Substitutions in an antibody Fv against an anti-sigma factor antagonist

The target is the anti-sigma factor antagonist from Thermoleophilia: MALNVSSERRGDVLVLALTGELDIYTVPSFRETVDRLAKDEPGIMLDLEAVSLIDSSGLGALVSLANQVGERDGQLGLLCPQQSLRRVFEITGLRRAFTFGTTFDELTAAMDRTREGTSNPA

The starting Fv, numbered sequentially along its heavy and light chains: VH: EVKLVESGEGLVKPGGSLKLSCAASGFTFSSYDMSWVRQTPEKRLDWVAYIDDDGSETYYADTVKGRFTISRDNARNTLYLQMSSLKSEDTAMYYCTRFTTDRKFIGIDVWGTGTTVTVSS VL: DIVMTQSQKFMSTSVGDRVSVTCKASQNIAIFLAWYQQKSGQSPKVVIYSGSNRASGVPDRFTGSGSGTDFTLTISNVQSEDLAEYFCHQFNTLPRTFGGGTKLEIK

Computed backbone of the complex, before any changes:
Amino acid sequence: MALNVSSERRGDVLVLALTGELDIYTVPSFRETVDRLAKDEPGIMLDLEAVSLIDSSGLGALVSLANQVGERDGQLGLLCPQQSLRRVFEITGLRRAFTFGTTFDELTAAMDRTREGTSNPA
Amino acid sequence: EVKLVESGEGLVKPGGSLKLSCAASGFTFSSYDMSWVRQTPEKRLDWVAYIDDDGSETYYADTVKGRFTISRDNARNTLYLQMSSLKSEDTAMYYCTRFTTDRKFIGIDVWGTGTTVTVSS
Amino acid sequence: DIVMTQSQKFMSTSVGDRVSVTCKASQNIAIFLAWYQQKSGQSPKVVIYSGSNRASGVPDRFTGSGSGTDFTLTISNVQSEDLAEYFCHQFNTLPRTFGGGTKLEIK
Repeated sequence: MALNVSSERRGDVLVLALTGELDIYTVPSFRETVDRLAKDEPGIMLDLEAVSLIDSSGLGALVSLANQVGERDGQLGLLCPQQSLRRVFEITGLRRAFTFGTTFDELTAAMDRTREGTSNPA
Repeated sequence: EVKLVESGEGLVKPGGSLKLSCAASGFTFSSYDMSWVRQTPEKRLDWVAYIDDDGSETYYADTVKGRFTISRDNARNTLYLQMSSLKSEDTAMYYCTRFTTDRKFIGIDVWGTGTTVTVSS
Repeated sequence: DIVMTQSQKFMSTSVGDRVSVTCKASQNIAIFLAWYQQKSGQSPKVVIYSGSNRASGVPDRFTGSGSGTDFTLTISNVQSEDLAEYFCHQFNTLPRTFGGGTKLEIK
């Protein structure tokens, strides 16, 4: 049960690529790492392609992170190409709580629409 | 003003059928996941069924699976519950409910006024 | 199924007091619990969303706390209009389930 986090800047967005499991055992180190790497970032993208499991505690950590980022007027996007992992969000009713994309370009476009904060968000 | 108003209340015999409707107004209905929740005469709240915003995903409590069908008509802002093979334990007040779309405020944020279904011989 | 237990079925209190309504989940549900108030003859209404966020129009004397399996709704400076039944509700896992309710009486 391990989680590795690597970072890469792509344009105005910090990409955090996760590998392994996001669960009750890895959430504390996930929070610490995100706090260290992305504390003041206006745009964060979590790349979940290599994530094999997200449990209830993992989902809770993602909600908490989205709220923290939103409080500083930032954006959080989830790059989630795996259908099996997206189903975890659908089952819990959290699909609409996050901005998703299956490719980097799709997610970037979705984050741009949300970030505009316009009178007509889709 | 956000409103959910159920209709279709009735007294039916065991094995009978009934269709409930829920009229939604004051919000963009097609943007929200919806559910039916019932309250038994003993005041117990039971989740019944769930449908996502475009109607492509549905989920049912085991006690109603195969007997009830949740559906929606987004053009008419209406949620439905088709009930068949009704049993006495289905007797309850049925609520139409809206689930939030906000990451800070997750849960059921709007309940309808309720409609009564009574199943008795 | 996740069983939500509200061990106190009835609670009696006085105006101005502090009361705590508890809810225990049979397994970890993280933050995915909300609290509902139902007054006699009315539909339930949300008081506390998941993550302990207070619903719009709910007095700040209502606070939610806890995560994982143990959750508490605290009402400080209780008022006569707080006479109601209170339900917890989890939506972490299907089927979504409710607690049995706690009826608050004001003496």

All structures and outcomes here are computed predictions, and none has been measured in an experiment.

Problem. True or false: light N92S strengthens predicted binding to the target.

Solution. True, predicted binding improves greatly over the starting design. In CDR-L3, light Asn92 only grazes target Ser56 and Thr92, whereas serine hydrogen bonds to Ser56, perhaps because the shorter side chain fits better. Elsewhere, heavy Tyr50 gains hydrogen bonds to target Glu90, and heavy Asp33 replaces heavy Glu57 as a like charge near that glutamate. This mutant becomes the parent, the design on which further substitutions are made.

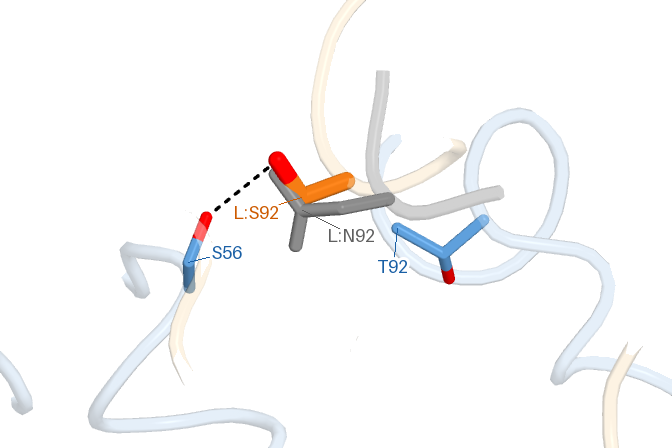
Light N92S beside target Ser56 and Thr92, with the old side chain gray, the new one orange and target residues blue. Here and below, any dashes link polar atoms that lie close in one sampled model; the text counts only contacts that most of the models share.

Problem. Does heavy T101N with light F32Y strengthen binding in the model?

Solution. No, modelled binding gets far weaker. In the parent, heavy Thr101 rests against target Arg96, and light Phe32 covers target Ser56, Leu59, Gly60 and Leu94. The mutant cannot be placed reliably, so its contacts offer no explanation. An added hydroxyl may suit that largely nonpolar patch poorly, but either substitution could be responsible. The parent stays.

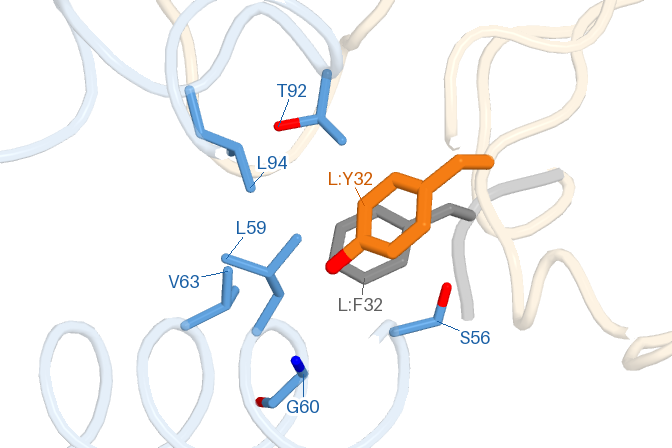
Light F32Y with target Ser56, Leu59, Gly60, Val63 and Leu94.

Problem. Assuming the heavy S31D mutant were built, would it beat the parent at binding?

Solution. Probably not; they are predicted to be about even. The backbone of heavy Ser31, in CDR-H1, hydrogen bonds to target Arg96. Aspartate keeps that bond and adds packing and a salt bridge, while heavy Lys104 settles against target Asn67. The cost of stripping water from the charges may offset their attraction. The substitution is dropped.

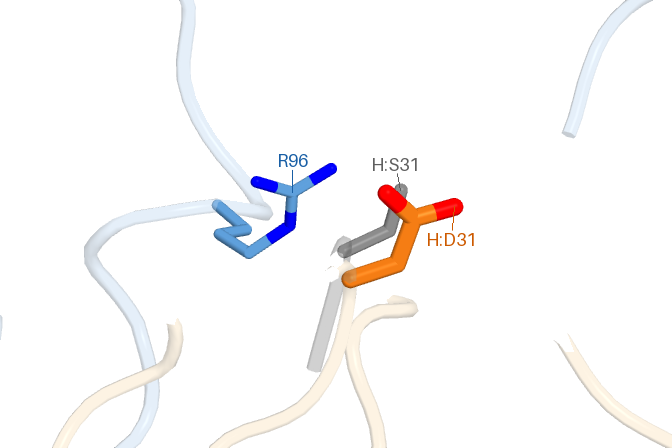
Heavy S31D beside target Arg96.

Problem. Would heavy F105I with light R96Q likely compromise the hold on the target?

Solution. Yes, the hold is expected to weaken. Neither residue at heavy position 105 keeps a contact with the target. Light Arg96 hydrogen bonds to the backbone of target Ile91, a bond the shorter glutamine loses, and heavy Tyr50 loses its bonds to target Glu90. These losses are plausible causes, though F105I could also disturb CDR-H3. Neither substitution is kept.

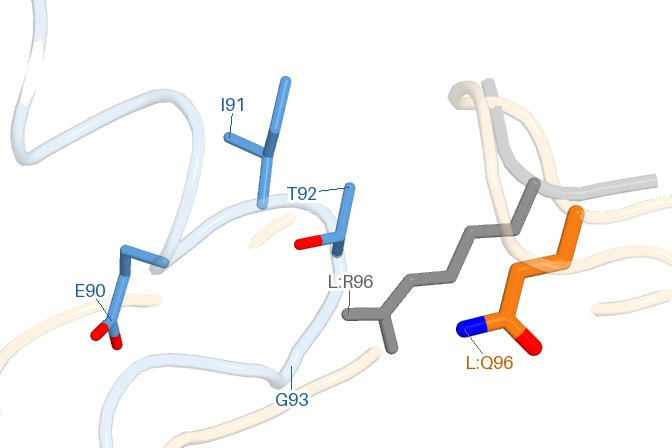
Light R96Q with target Glu90, Ile91, Thr92 and Gly93.

Problem. After heavy D52N and heavy R103L, does the Fv bind more or less avidly?

Solution. More avidly, the prediction suggests. Heavy Asp52, in CDR-H2, puts a negative charge against target Glu90, where neutral asparagine forms a hydrogen bond. In CDR-H3, heavy Arg103 touches target Ala66 and Ala97 and bonds to their backbones; leucine instead nestles against target Val63, Ala97 and Phe98. Relieved repulsion and hydrophobic packing may each help, even though heavy Ser31 and Tyr50 lose hydrogen bonds. Both substitutions pass into the new parent.

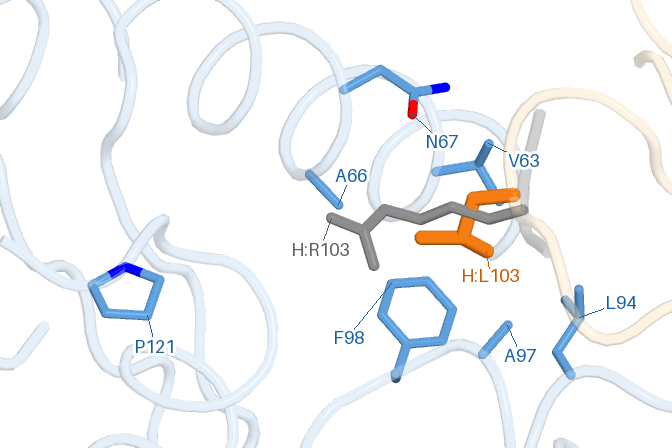
Heavy R103L among target Val63, Ala66, Asn67, Leu94, Ala97 and Phe98.

Problem. True or false: heavy I106W strengthens predicted binding.

Solution. False; predicted binding gets much weaker. Heavy Ile106, in CDR-H3, sits on target Val63 and Leu94. Tryptophan leaves Val63, lies along target Thr92, Gly93 and Leu94, and bonds to the Thr92 backbone. Polar contacts appear elsewhere, but light Phe32 loses target Ser56. The bulky ring probably spoils a close hydrophobic fit that the added bonds cannot replace. Isoleucine stays.

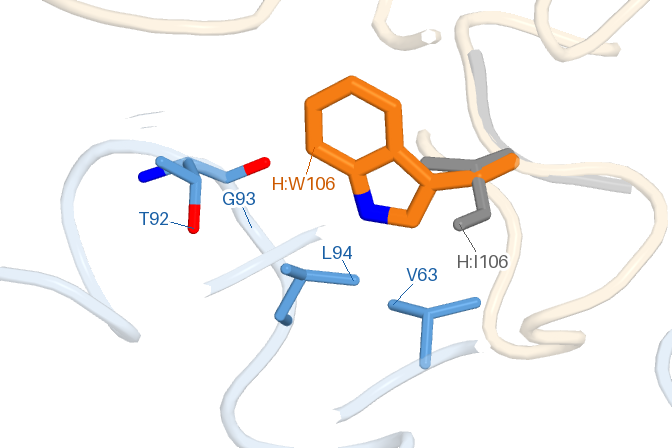
Heavy I106W with target Val63, Thr92, Gly93 and Leu94.

Problem. Does heavy D33Y with heavy T101S strengthen binding in the model?

Solution. Yes, the pair strengthens modelled binding. Heavy Asp33, in CDR-H1, is another acid close to target Glu90. Tyrosine removes that charge, hydrogen bonds to target Glu90 and Arg95, and lies against Glu90, Gly93 and Arg96. Heavy position 101 merely brushes target Arg96 and Ala97 with either side chain. Heavy Ser31 regains its bond, while heavy Tyr50 and light Arg96 reach the backbones of target Gly93 and Thr92, respectively. The contacts point toward the tyrosine, but the two effects are not separated. This mutant becomes the parent.

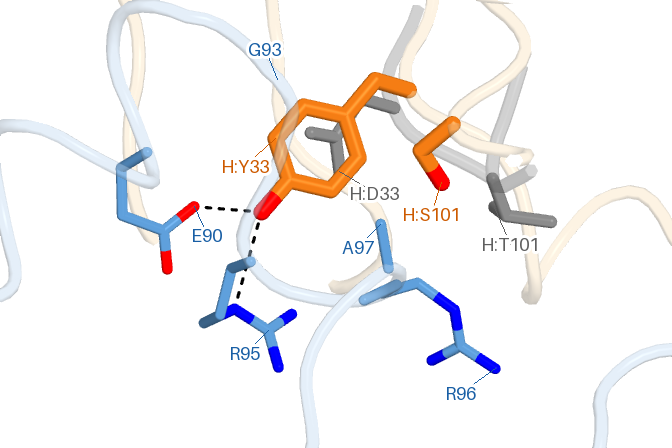
Heavy D33Y and T101S with target Glu90, Gly93, Arg95, Arg96 and Ala97.

Problem. Assuming a mutant with heavy D53G and heavy K104G were built, would it beat the parent?

Solution. Probably not; it is predicted to fall short. Heavy Asp53, in CDR-H2, forms salt bridges with target Arg95 and Arg96, which glycine cannot make. Heavy position 104 only skims target Asn67 before and after, while heavy Leu103 trades target Phe98 for Ala66. The lost charge pairing is a likely cause, although either glycine might loosen its loop. The parent is retained.

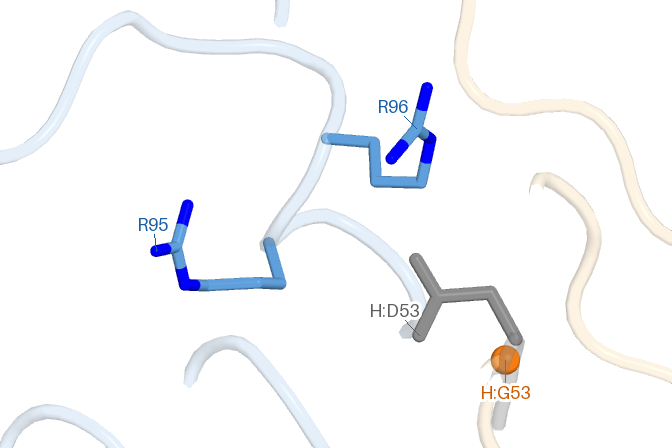
Heavy D53G beside target Arg95 and Arg96.

Problem. Would heavy S31D with light T93S likely compromise the hold on the target?

Solution. Unlikely; the computed hold stays about the same. Heavy Asp31 again adds packing and a salt bridge with target Arg96, and light position 93 has no lasting contact as threonine or serine. Neither substitution is carried forward.

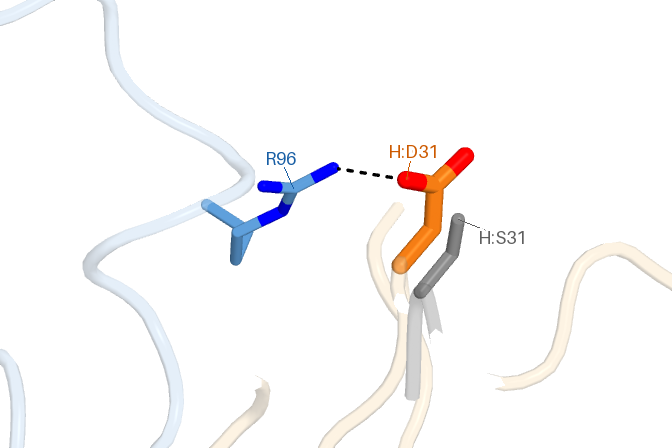
Heavy S31D next to target Arg96.

Problem. After heavy S31P, does the Fv bind more or less avidly?

Solution. Apparently neither; predicted binding looks unchanged. Proline preserves the backbone bond to target Arg96 and leans against that residue, while light Phe32 loses target Ser56. This position may be tolerant because its hydrogen bond needs no particular side chain. The parent keeps serine.

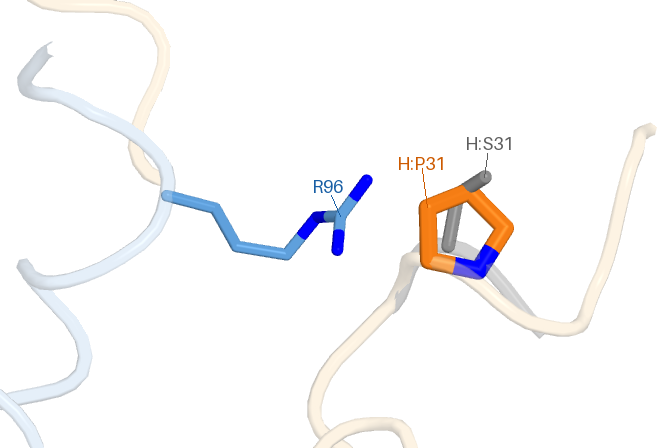
Heavy S31P beside target Arg96.

Problem. True or false: heavy S31D alone strengthens the current parent's predicted binding.

Solution. False; predicted binding is essentially unchanged. The backbone bond persists, and aspartate adds packing and a salt bridge to target Arg96. With no second substitution to mask a gain, these contacts appear to be worth little. The parent stands.

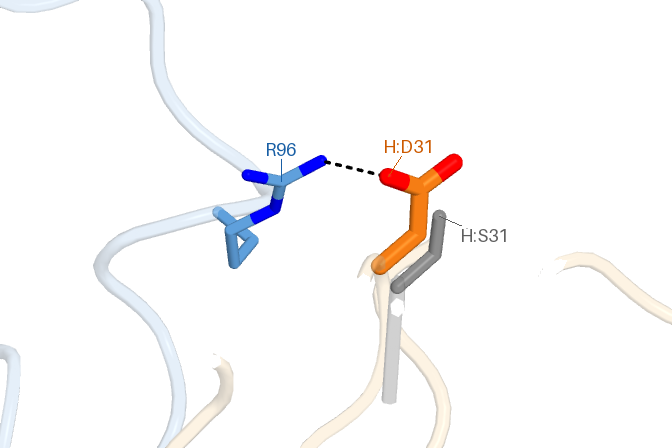
Heavy S31D with target Arg96.

Problem. Does heavy Y32P with light L94R strengthen binding in the model?

Solution. No, modelled binding gets weaker. Light Leu94, in CDR-L3, rests on target Ile91. Arginine keeps that contact but brings positive charge near target Arg87. Heavy position 32 has no stable contact either way. Heavy Tyr50 loses its bond to target Gly93 and heavy Tyr59 leaves target Ile91, though heavy Ser101 gains packing. Repulsion, a loop distorted by proline, or both could explain the decline. Both substitutions are discarded.

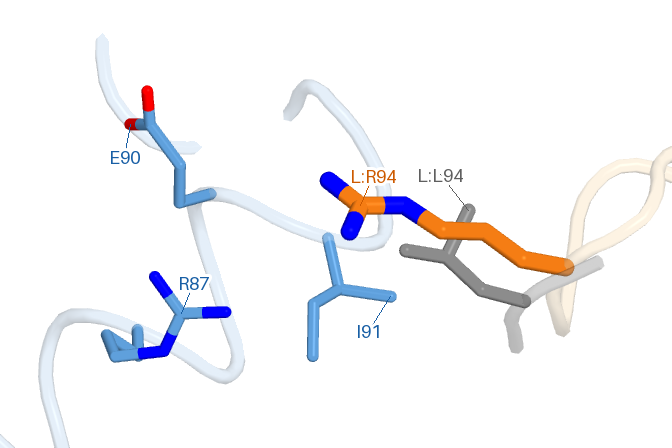
Light L94R with target Arg87, Glu90 and Ile91.

Problem. Assuming a mutant with heavy S31D and light S52T were built, would it beat the parent?

Solution. Probably not; they are expected to bind about equally. Heavy Asp31 adds its salt bridge to target Arg96, and heavy Lys104 meets target Asn67. Light position 52, in CDR-L2, makes no consistent contact, so threonine's extra methyl presumably has nothing to engage. The parent is unchanged.

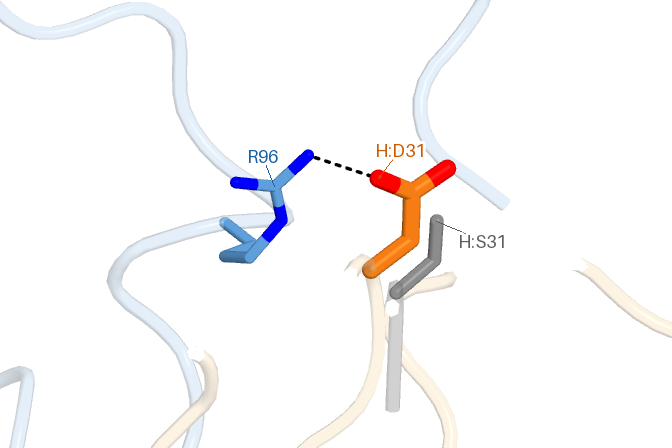
Heavy S31D alongside target Arg96.

Problem. Would heavy S31D with heavy Y32R likely compromise the hold on the target?

Solution. Unlikely; the predicted hold is much the same. Heavy Asp31 pairs with target Arg96 as before, and light Phe32 loses target Ser56. Neither tyrosine nor arginine at heavy position 32 steadily engages the target, which may explain why so different a side chain is tolerated. Neither substitution is adopted.

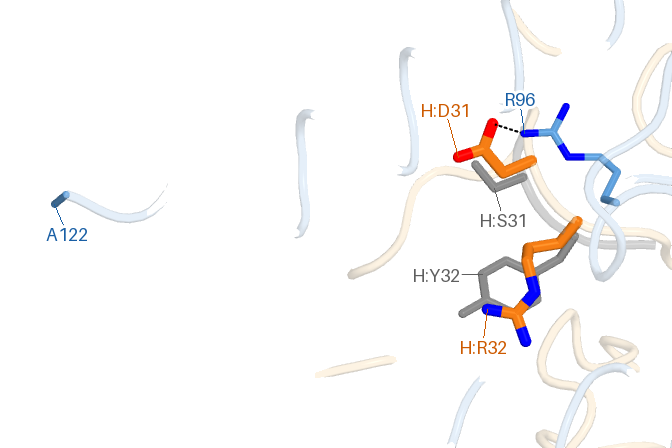
Heavy S31D and Y32R with target Arg96 and Ala122.

The best design overall carries light N92S and heavy D33Y, D52N, T101S and R103L. It has a confidently modelled interface and is predicted to bind far better than the start.

Its sequence: VH: EVKLVESGEGLVKPGGSLKLSCAASGFTFSSYYMSWVRQTPEKRLDWVAYINDDGSETYYADTVKGRFTISRDNARNTLYLQMSSLKSEDTAMYYCTRFTSDLKFIGIDVWGTGTTVTVSS VL: DIVMTQSQKFMSTSVGDRVSVTCKASQNIAIFLAWYQQKSGQSPKVVIYSGSNRASGVPDRFTGSGSGTDFTLTISNVQSEDLAEYFCHQFSTLPRTFGGGTKLEIK

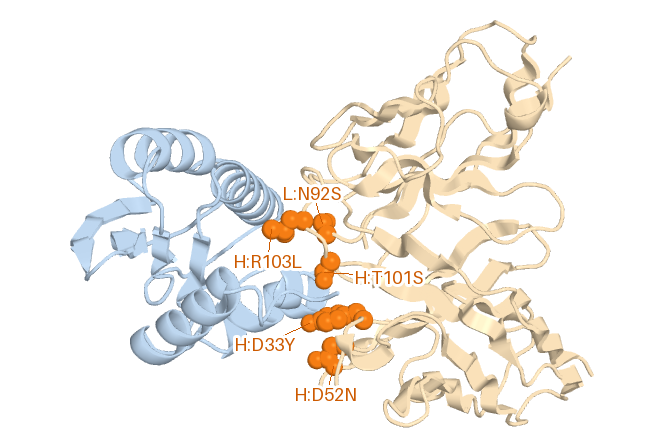
The whole final complex, with the target pale blue, the binder pale orange and side chains that differ from the start as orange spheres.

The predictions favor a binder that covers the target's helical patch of Leu59, Gly60, Val63, Leu94 and Ala97 with nonpolar side chains: light Ile31 and Phe32, and heavy Leu103 and Ile106. Light Leu94 and heavy Tyr59 cover target Ile91, and a small serine is favored at light position 92, near target Ser56.

Around target Glu90, they favor neutral hydrogen bonding groups, heavy Tyr33 and Asn52, over acids. An acid suits heavy position 53, facing target Arg95 and Arg96, while light Arg96 and heavy Tyr50 bond to the target backbone from Ile91 to Gly93. An extra salt bridge from heavy position 31 brings no clear predicted gain.

The clearest thing to avoid is tryptophan's bulk at heavy position 106. On the less certain evidence of paired substitutions, the predictions also discourage a hydroxyl on light Phe32, positive charge near target Arg87, and the loss of heavy Asp53 or light Arg96.